A leucine midway along a helix sits at the heart of this site, on a cyclic nucleotide-binding domain-containing protein from Pseudomonadota. The binder is a 64-residue minibinder. All structures and changes in binding described here are computed, and none has been checked by experiment.

Target: MNIITDAEQLRKIALFAQLDAGRLKRLAFASEESSFDDGDIIFTIHSGSDSVYVIMSGEVGIFINEDASGDPVAVLSTSDVVGEMGVIANQPRSATLRAQGEVRCLRILADDFMDLMRDNPEVSLSVLRQIVDRLTRTTQALEALKREQANASSPQAS

Starting binder: DLLEIAKRVVGEALEKDGEYDEETREDVEAVYRIYEFLEELEDNDDIEEEADDLLRELMRTFQQ

Predicted starting complex, target first:
């Protein structure tokens, strides 16, 4: 394991960019590298949220079914943090993640991630901002779909 | 208490609309937990102010 190389990669990730070199090295030291081949399952819906993954390279598909069949509902890539919601919310995984091609992640244990957030409020605020932005996009997309459905159902049926 | 207001506003929206998925509900819960976490720090007005603004943005998103 090369802690210095891992810390340098973490600095390139927006979430961790505000951490000083000492904190980045401690995070890398506490973390485990995980590698996945195409089609590997990183974690499954309903399993325990014991860790957070940071995608260091590659793409990851998000699925709402346990076997990750069909098309993903979203695709994540380098610099995305995943699995943090279940850790923060203290709830099981809400999705299944499958590697698309070769994927390298940094695996951060749940307790280490919560300690990181407690000790570094700017990281916590960045995560909060990311979640609120995602909720806004999801809610706006749902509302737009409802308006399209309402318009299609309006009295224009010939 | 801003958090209690947000929980009521967003919770009512989530109850009225069964089309919100489990990921959305988890994200909402994570927002509450991170906000509580930042609120406990008390020593950084800039962070608290930004967290309050984000919580208000969340409420606006769900109030339609």
């Amino acid at each position: 394991m090369n802690i210095i190389t891992d810390a340098e990669q973490l600095r390139k990730i927006a979430l961790f960019a505000q951490l000083d070199a000492g904190r980045l090295k401690r995070l890398a030291f506490a973390s485990e590298e995980s590698s996945f081949d195409d089609g590997d399952i990183i974690f499954t819906i309903h399993s325990g949220s014991d860790s957070v993954y940071v995608i260091m390279s590659g793409e990851v598909g998000i699925f709402i079914n346990e076997d990750a069949s069909g098309d993903p509902v979203a695709v994540l890539s380098t610099s995305d943090v995943v699995g943090e919601m279940g850790v923060i919310a203290n709830q099981p995984r809400s999705a299944t993640l499958r590697a698309q091609g070769e994927v390298r992640c940094l695996r951060i244990l749940a307790d280490d991630f919560m300690d990181l957030m407690r000790d570094n409020p700017e990281v916590s605020l960045s995560v909060l901002r990311q979640i609120v932005d995602r909720l806004t996009r999801t809610t706006q997309a749902l509302e737009a779909l409802k308006r399209e459905q309402a318009n299609a159902s309006s009295p224009q049926a010939s | 208490d801003l958090l209690e207001i947000a929980k009521r506003v967003v919770g009512e929206a989530l109850e009225k609309d069964g089309e919100y998925d489990e990921e959305t509900r988890e994200d909402v819960e994570a927002v509450y937990r991170i906000y509580e976490f930042l609120e406990e720090l008390e020593d950084n007005d800039d962070i608290e102010e930004e967290a309050d603004d984000l919580l208000r943005e969340l409420m606006r998103t769900f109030q339609q």

That leucine, Leu128, belongs to a greasy stripe on the target with Leu125, Ile131, Val132 and Leu135, flanked by Ile88 and Met117. The binder's second and third helices lie against it. The starting design is the first running best.

## Trial 1

With A30W/I34V/I47Y in place, predicted binding is weaker than for the running best. The binder's Ile34 reaches the target's Ile88, Met117, Ser124, Val127 and Leu128, whereas the shorter valine keeps only Leu128, a plausible cost. Trp30 moves from Ile88 to Met85, Gly86 and Ala89, and Tyr47 adds Glu122.

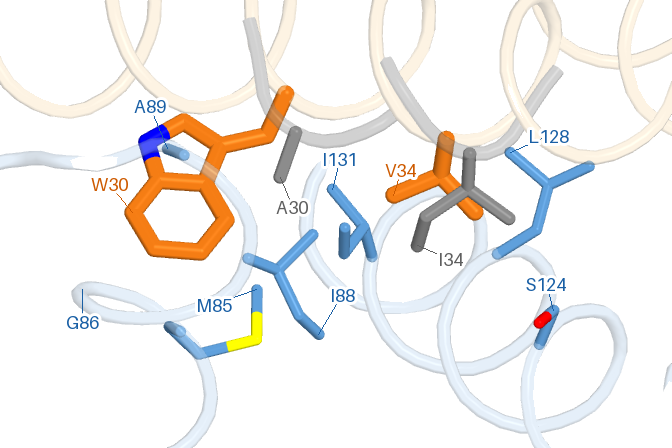
I34V and A30W near the target's Met85, Ile88 and Leu128, with old side chains gray, new ones orange and target residues blue. Each close-up shows one of several predicted models, with close polar atoms joined by dashes; the discussion ignores those that don't recur across predictions.

## Trial 2

D17N/D27N is predicted to be neutral for binding. The amides give up salt bridges to the target's Lys146 and Arg134, suggesting that these are dispensable. Asn27 still rests on Ile131 and Leu135, and Asn17 removes a like-charge approach to Glu143, which may compensate.

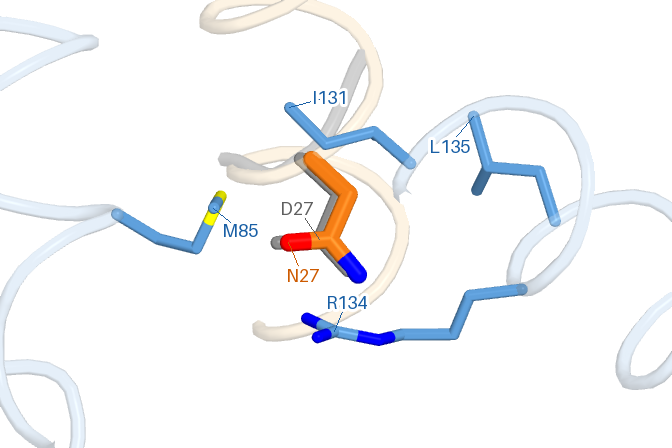
D27N beside the target's Ile131, Arg134 and Leu135.

## Trial 3

If I34L/E39M/Q64N were made, binding would probably be little changed. Leu34 keeps hydrophobic contact with the target's Ile88, Val127 and Leu128, though not Met117 or Ser124. Binder positions 39 and 64 hardly engage the target before or after.

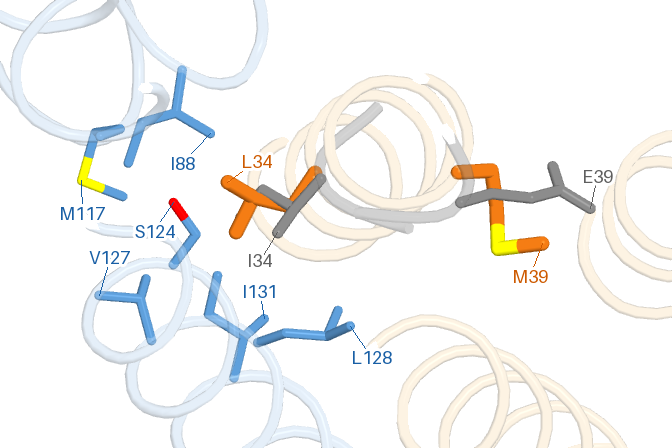
I34L and E39M, with the target's Ile88, Val127 and Leu128.

## Trial 4

One would expect the I34Q/F37Y/L38F variant to bind more weakly than the running best. Gln34 hydrogen-bonds to the target's Ser124 but leaves Ile88, Met117 and Val127, probably a poor exchange in so nonpolar a patch. Tyr37 shifts from Met117 and Arg118 to Met114, and Phe38 trades Pro121 for Leu128.

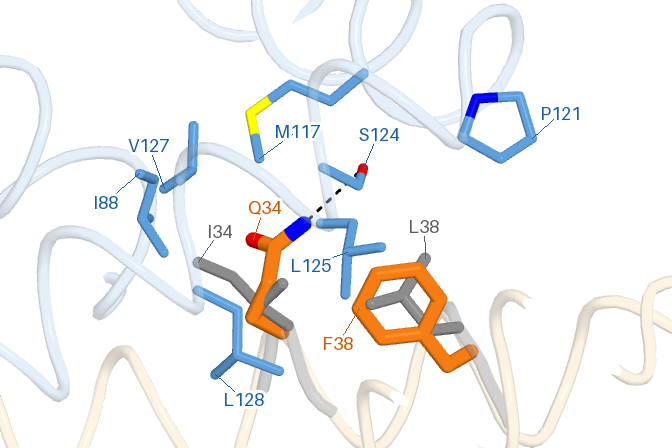
I34Q and L38F among the target's Ile88, Pro121, Ser124 and Leu128.

## Trial 5

All told, the E26A/A30H/L41M variant is predicted to bind much as the running best does. Ala26 lets go of the target's Met85, which His30 takes up in place of Ile88. Met41 adds Arg118 to its Pro121 contact. These exchanges may simply balance.

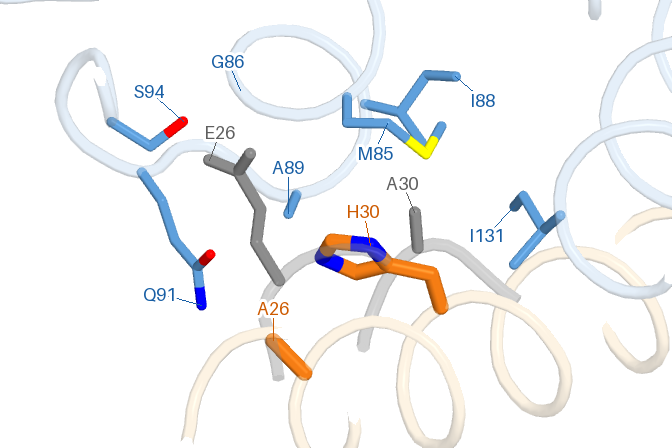
A30H and E26A near the target's Met85 and Ile88.

## Trial 6

In predicted binding, V28F/L54N makes the binder far inferior to the running best. The binder's Val28 lies on the target's Leu135, and Leu54 on Leu128 and Arg129. The variant has no reliable modelled placement, so crowding by phenylalanine and lost hydrophobic cover with asparagine remain conjectures.

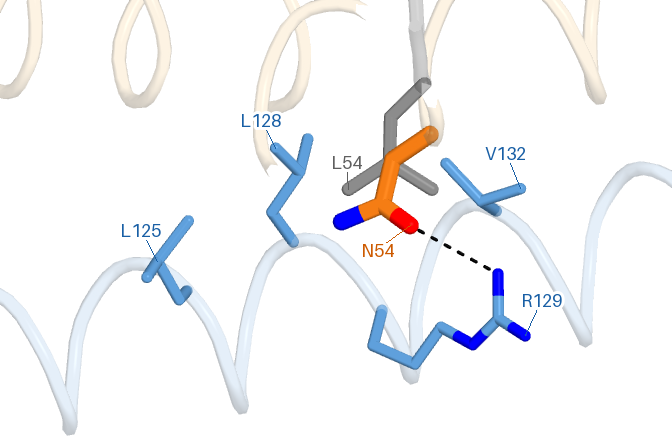
L54N with the target's Leu125, Leu128, Arg129 and Val132.

## Trial 7

With E19I/E23V/L54H in place, computed binding stays about the same. Ile19 retains the target's Leu142, and Val23 only grazes the target. His54 preserves the contacts with Leu128 and Arg129, so this position can evidently accept some polarity.

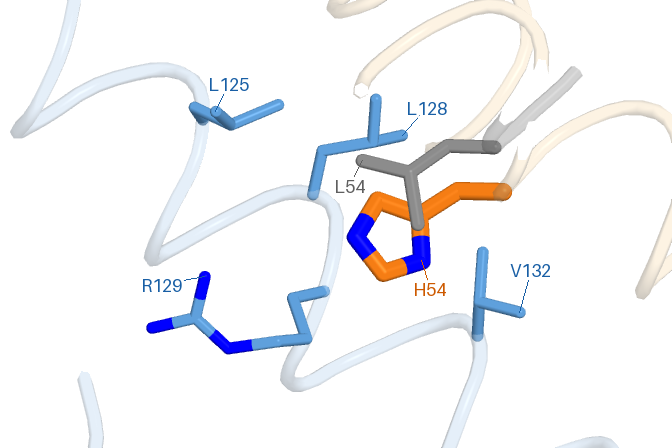
L54H against the target's Leu128 and Arg129.

## Trial 8

E19N/L41M/F62Y is a neutral change for predicted binding. Asn19 and Met41 remain on the target's Leu142 and Pro121, respectively. The hydroxyl of Tyr62 allows a hydrogen bond to Thr139, with no evident net benefit.

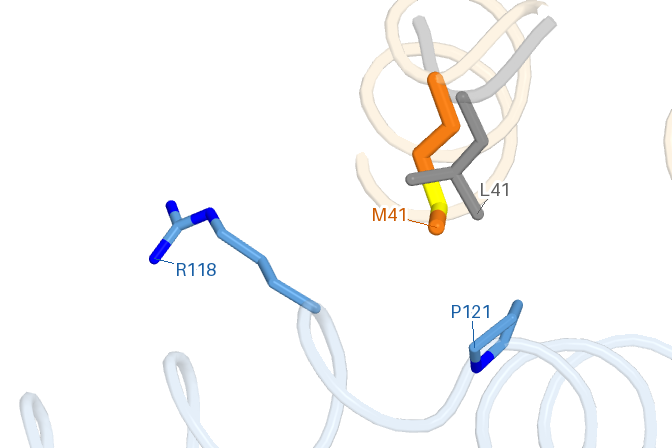
L41M near the target's Arg118 and Pro121.

## Trial 9

If I34L/L41A were made, binding would probably improve. Leu34 fits against the target's Ile88, Ser124, Val127 and Leu128, while Ala41 largely withdraws from Pro121. The binder's Glu29 gains Gln91, and Val31 gains Val132. Since I34L belonged to a neutral set in trial 3, the smaller residue 41 may help the helix settle, although neither replacement is tested alone. Both are carried forward.

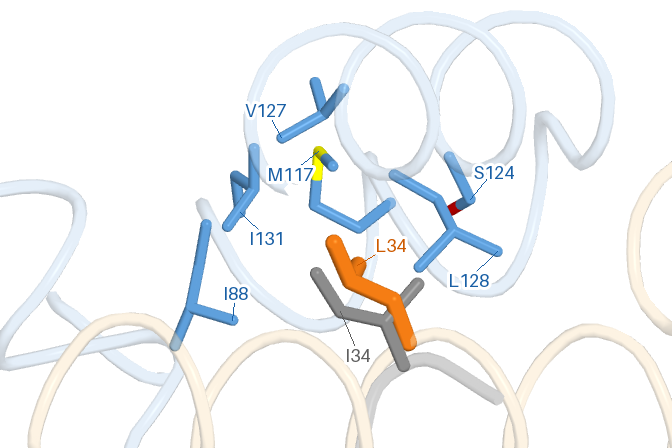
I34L among the target's Ile88, Ser124, Val127 and Leu128.

## Trial 10

One would expect A51M/L54W/T61V to weaken binding relative to the new running best. Val61 lacks the hydroxyl that bonds Thr61 to the target's Thr136. Trp54 keeps leucine's partners and Met51 stays marginal, but the binder's Val31 loses Val132 and Leu58 loses Leu135, perhaps because the added bulk displaces the helices.

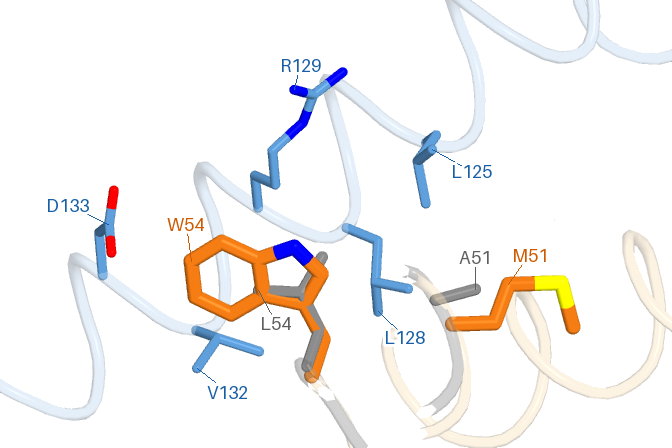
L54W and A51M near the target's Leu125, Leu128 and Val132.

## Trial 11

All told, the D17V/E50L/A51S variant is predicted to bind far more weakly. Val17 exchanges a salt bridge to the target's Lys146 for contact with Leu142. Leu50 keeps Leu125 but cannot pair with Arg129, which the binder's Glu57 takes over. Ser51 stays marginal. Contacts also disappear at binder positions 24, 29 and 31, suggesting a broader shift.

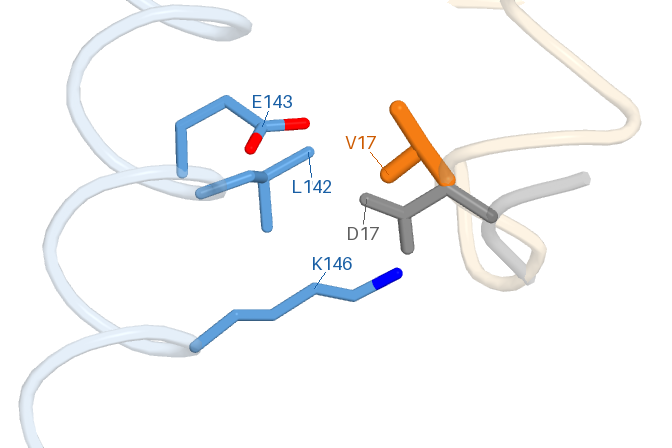
D17V near the target's Leu142, Glu143 and Lys146, with the old binder laid onto the new pose.

## Trial 12

L58A/Q64N presumably leaves the binder on par with the running best. Ala58 meets the target's Val132 instead of Leu135, and the binder's Phe62 moves onto Leu135, possibly covering for the missing leucine. Asn64 has no lasting contact.

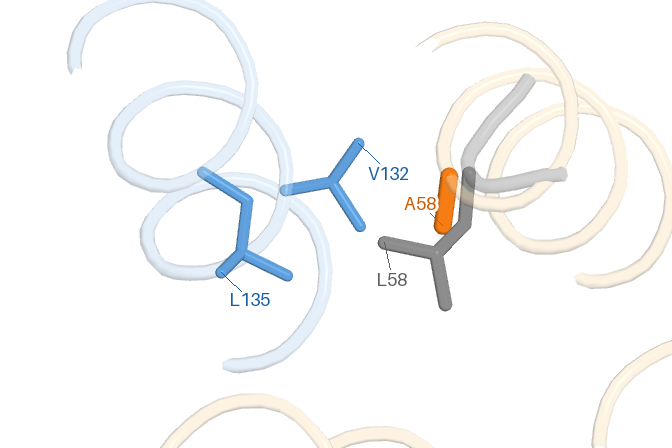
L58A beside the target's Val132 and Leu135.

## Trial 13

With R33E/L38I/L54M in place, predicted binding is weaker. Glu33 loses arginine's hydrogen bond to the backbone of the target's Ile88. Ile38 keeps Ser124 but leaves Pro121 and Leu125, and Met54 swaps Val132 for Leu125. Any of these could contribute.

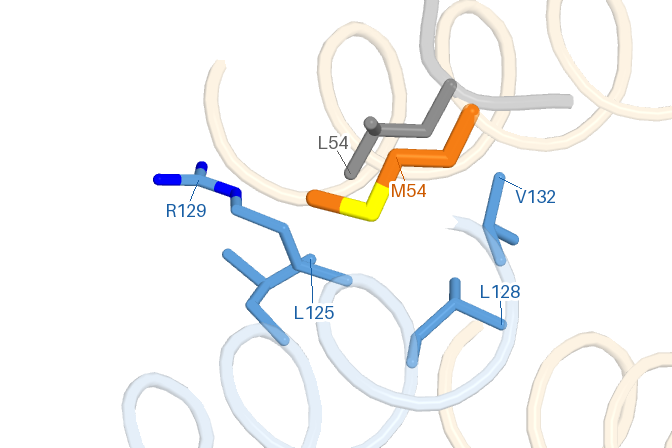
L54M among the target's Leu125, Leu128, Arg129 and Val132.

## Trial 14

E29F/R33H/L34S is a predicted setback for binding. His33 maintains the backbone bond to the target's Ile88, while Phe29 keeps Ala89 but loses Gln91. The small, polar Ser34 reaches only Leu128, so an underfilled hydrophobic patch is a likely cause, echoing trial 1.

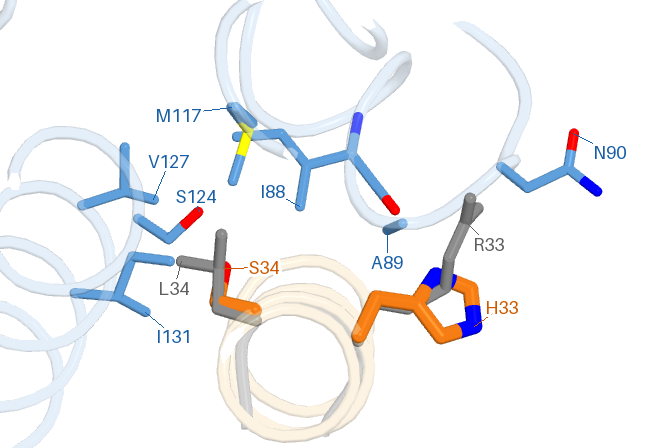
L34S and R33H near the target's Ile88, Ala89 and Val127.

## Trial 15

If E26R/R33N/F37I were made, binding would probably be strengthened. Whereas Glu26 leans on the target's Met85, the long Arg26 reaches a loop and hydrogen-bonds to Ser94 and the Pro92 backbone. Asn33 preserves the bond to Ile88 with a shorter side chain, and Ile37 holds Met117 and Arg118 while releasing Met114. The new loop bonds are an attractive explanation, though not an isolated one. All three replacements are carried forward.

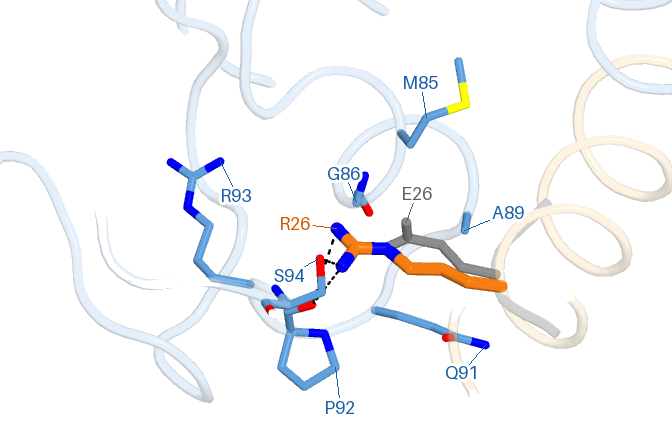
E26R beside the target's Met85, Pro92 and Ser94.

## Trial 16

One would expect the D43L/Q64T variant to bind about as tightly as the updated running best. Leu43 touches the target's Pro121 just as aspartate does, while the binder's Ile47 loses that proline. Thr64 gives up only glancing contacts.

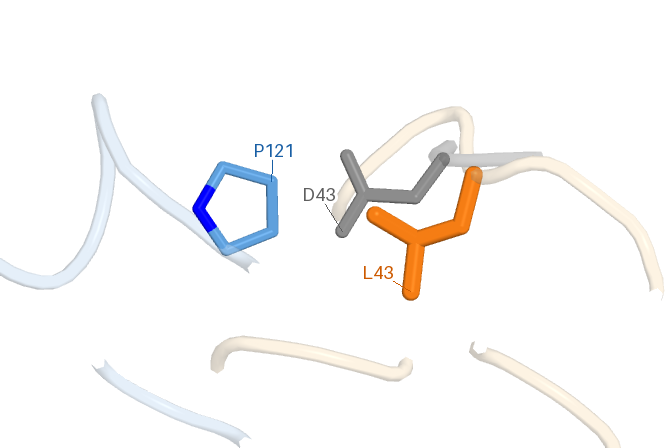
D43L next to the target's Pro121.

## Trial 17

All told, the E50R/E57Q variant binds no differently in the prediction. Arg50 switches its salt bridge from the target's Arg129 to Glu122 but now sits near Arg129's like charge. Gln57 replaces an unfavorable approach to Asp133 with hydrogen bonds to Asp133 and Thr136. Lost packing at binder positions 34, 47 and 54 may offset that gain.

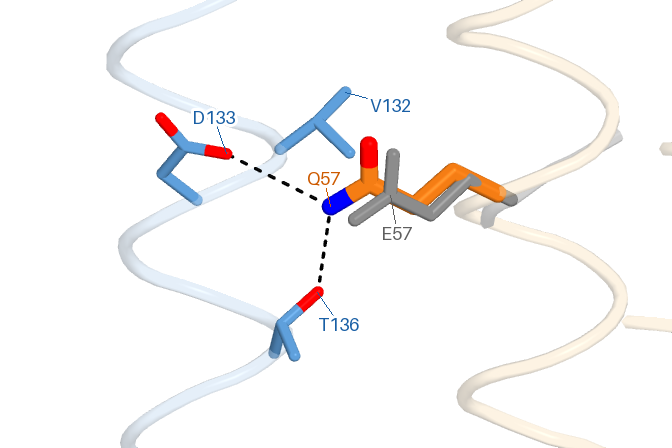
E57Q with the target's Val132, Asp133 and Thr136.

## Trial 18

In predicted binding, A30N/I37T/L54Y falls far below the running best. Asn30 leaves the target's Ile88 and Ala89 for Met85, Thr37 disengages from Met117 and Arg118, and Tyr54 trades Val132 for Leu125. The backbone bonds made by the binder's Arg26 and Asn33 also vanish, suggesting that the second helix loosens.

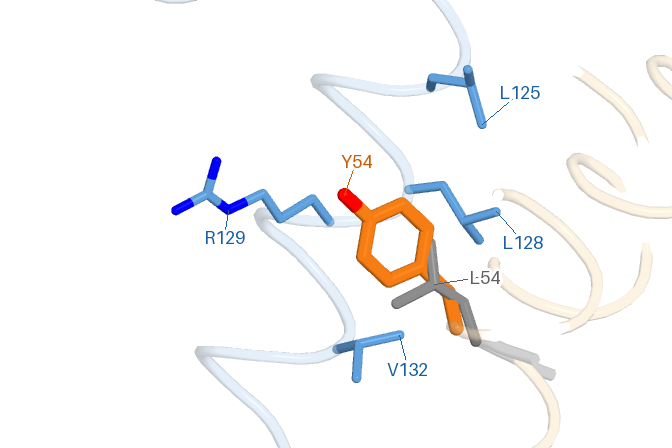
L54Y near the target's Leu125, Leu128, Arg129 and Val132.

## Trial 19

With N33D/D43E in place, predicted binding is weaker. Glu43 stays on the target's Pro121, but Asp33 loses the bond to the Ile88 backbone. Aspartate cannot donate a hydrogen bond to a carbonyl as asparagine can, which probably contributes and agrees with Glu33 in trial 13.

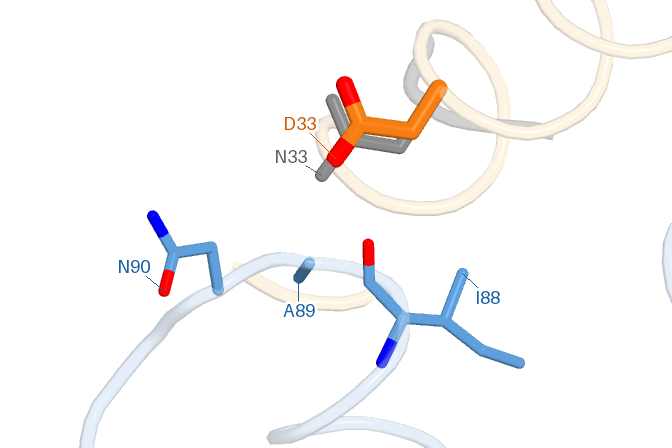
N33D beside the target's Ile88, Ala89 and Asn90.

## The resulting design

The best design overall, from trial 15, carries E26R/R33N/L41A/I34L/F37I. It has a confidently modelled interface and is predicted to bind far better than the starting design.

Final binder: DLLEIAKRVVGEALEKDGEYDEETRRDVEAVYNLYEILEEAEDNDDIEEEADDLLRELMRTFQQ

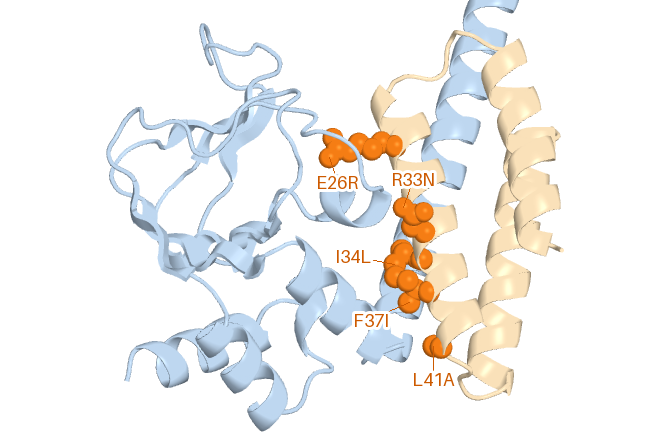
The final complex, with the target pale blue, the binder pale orange and side chains that differ from the start as orange spheres.

The predictions favor medium-sized aliphatic side chains over the target's hydrophobic face, although every trial combines replacements and single-position preferences are inferred. Binder position 34 suits leucine or isoleucine, spanning the target's Ile88, Val127 and Leu128. Ile37 covers Met117, Leu38 covers Pro121 and Leu125, and Val28, Val31 and Leu54 follow the stripe from Leu128 to Leu135. Alanine serves well at 30 and 41.

Around this core, the favored design has arginine at 26 for the target's Pro92–Ser94 loop, a hydrogen-bond donor such as asparagine at 33 for the Ile88 backbone, and threonine at 61 for Thr136. Position 50 fares best with a charged side chain, while 19, 43 and 64 show no clear preference.

The predictions argue against short or polar residues at 34, acids at 33, threonine or tyrosine at 37, and replacing Leu38. Leucine remains the safest choice at 54, where only histidine appears in a variant with undiminished predicted binding.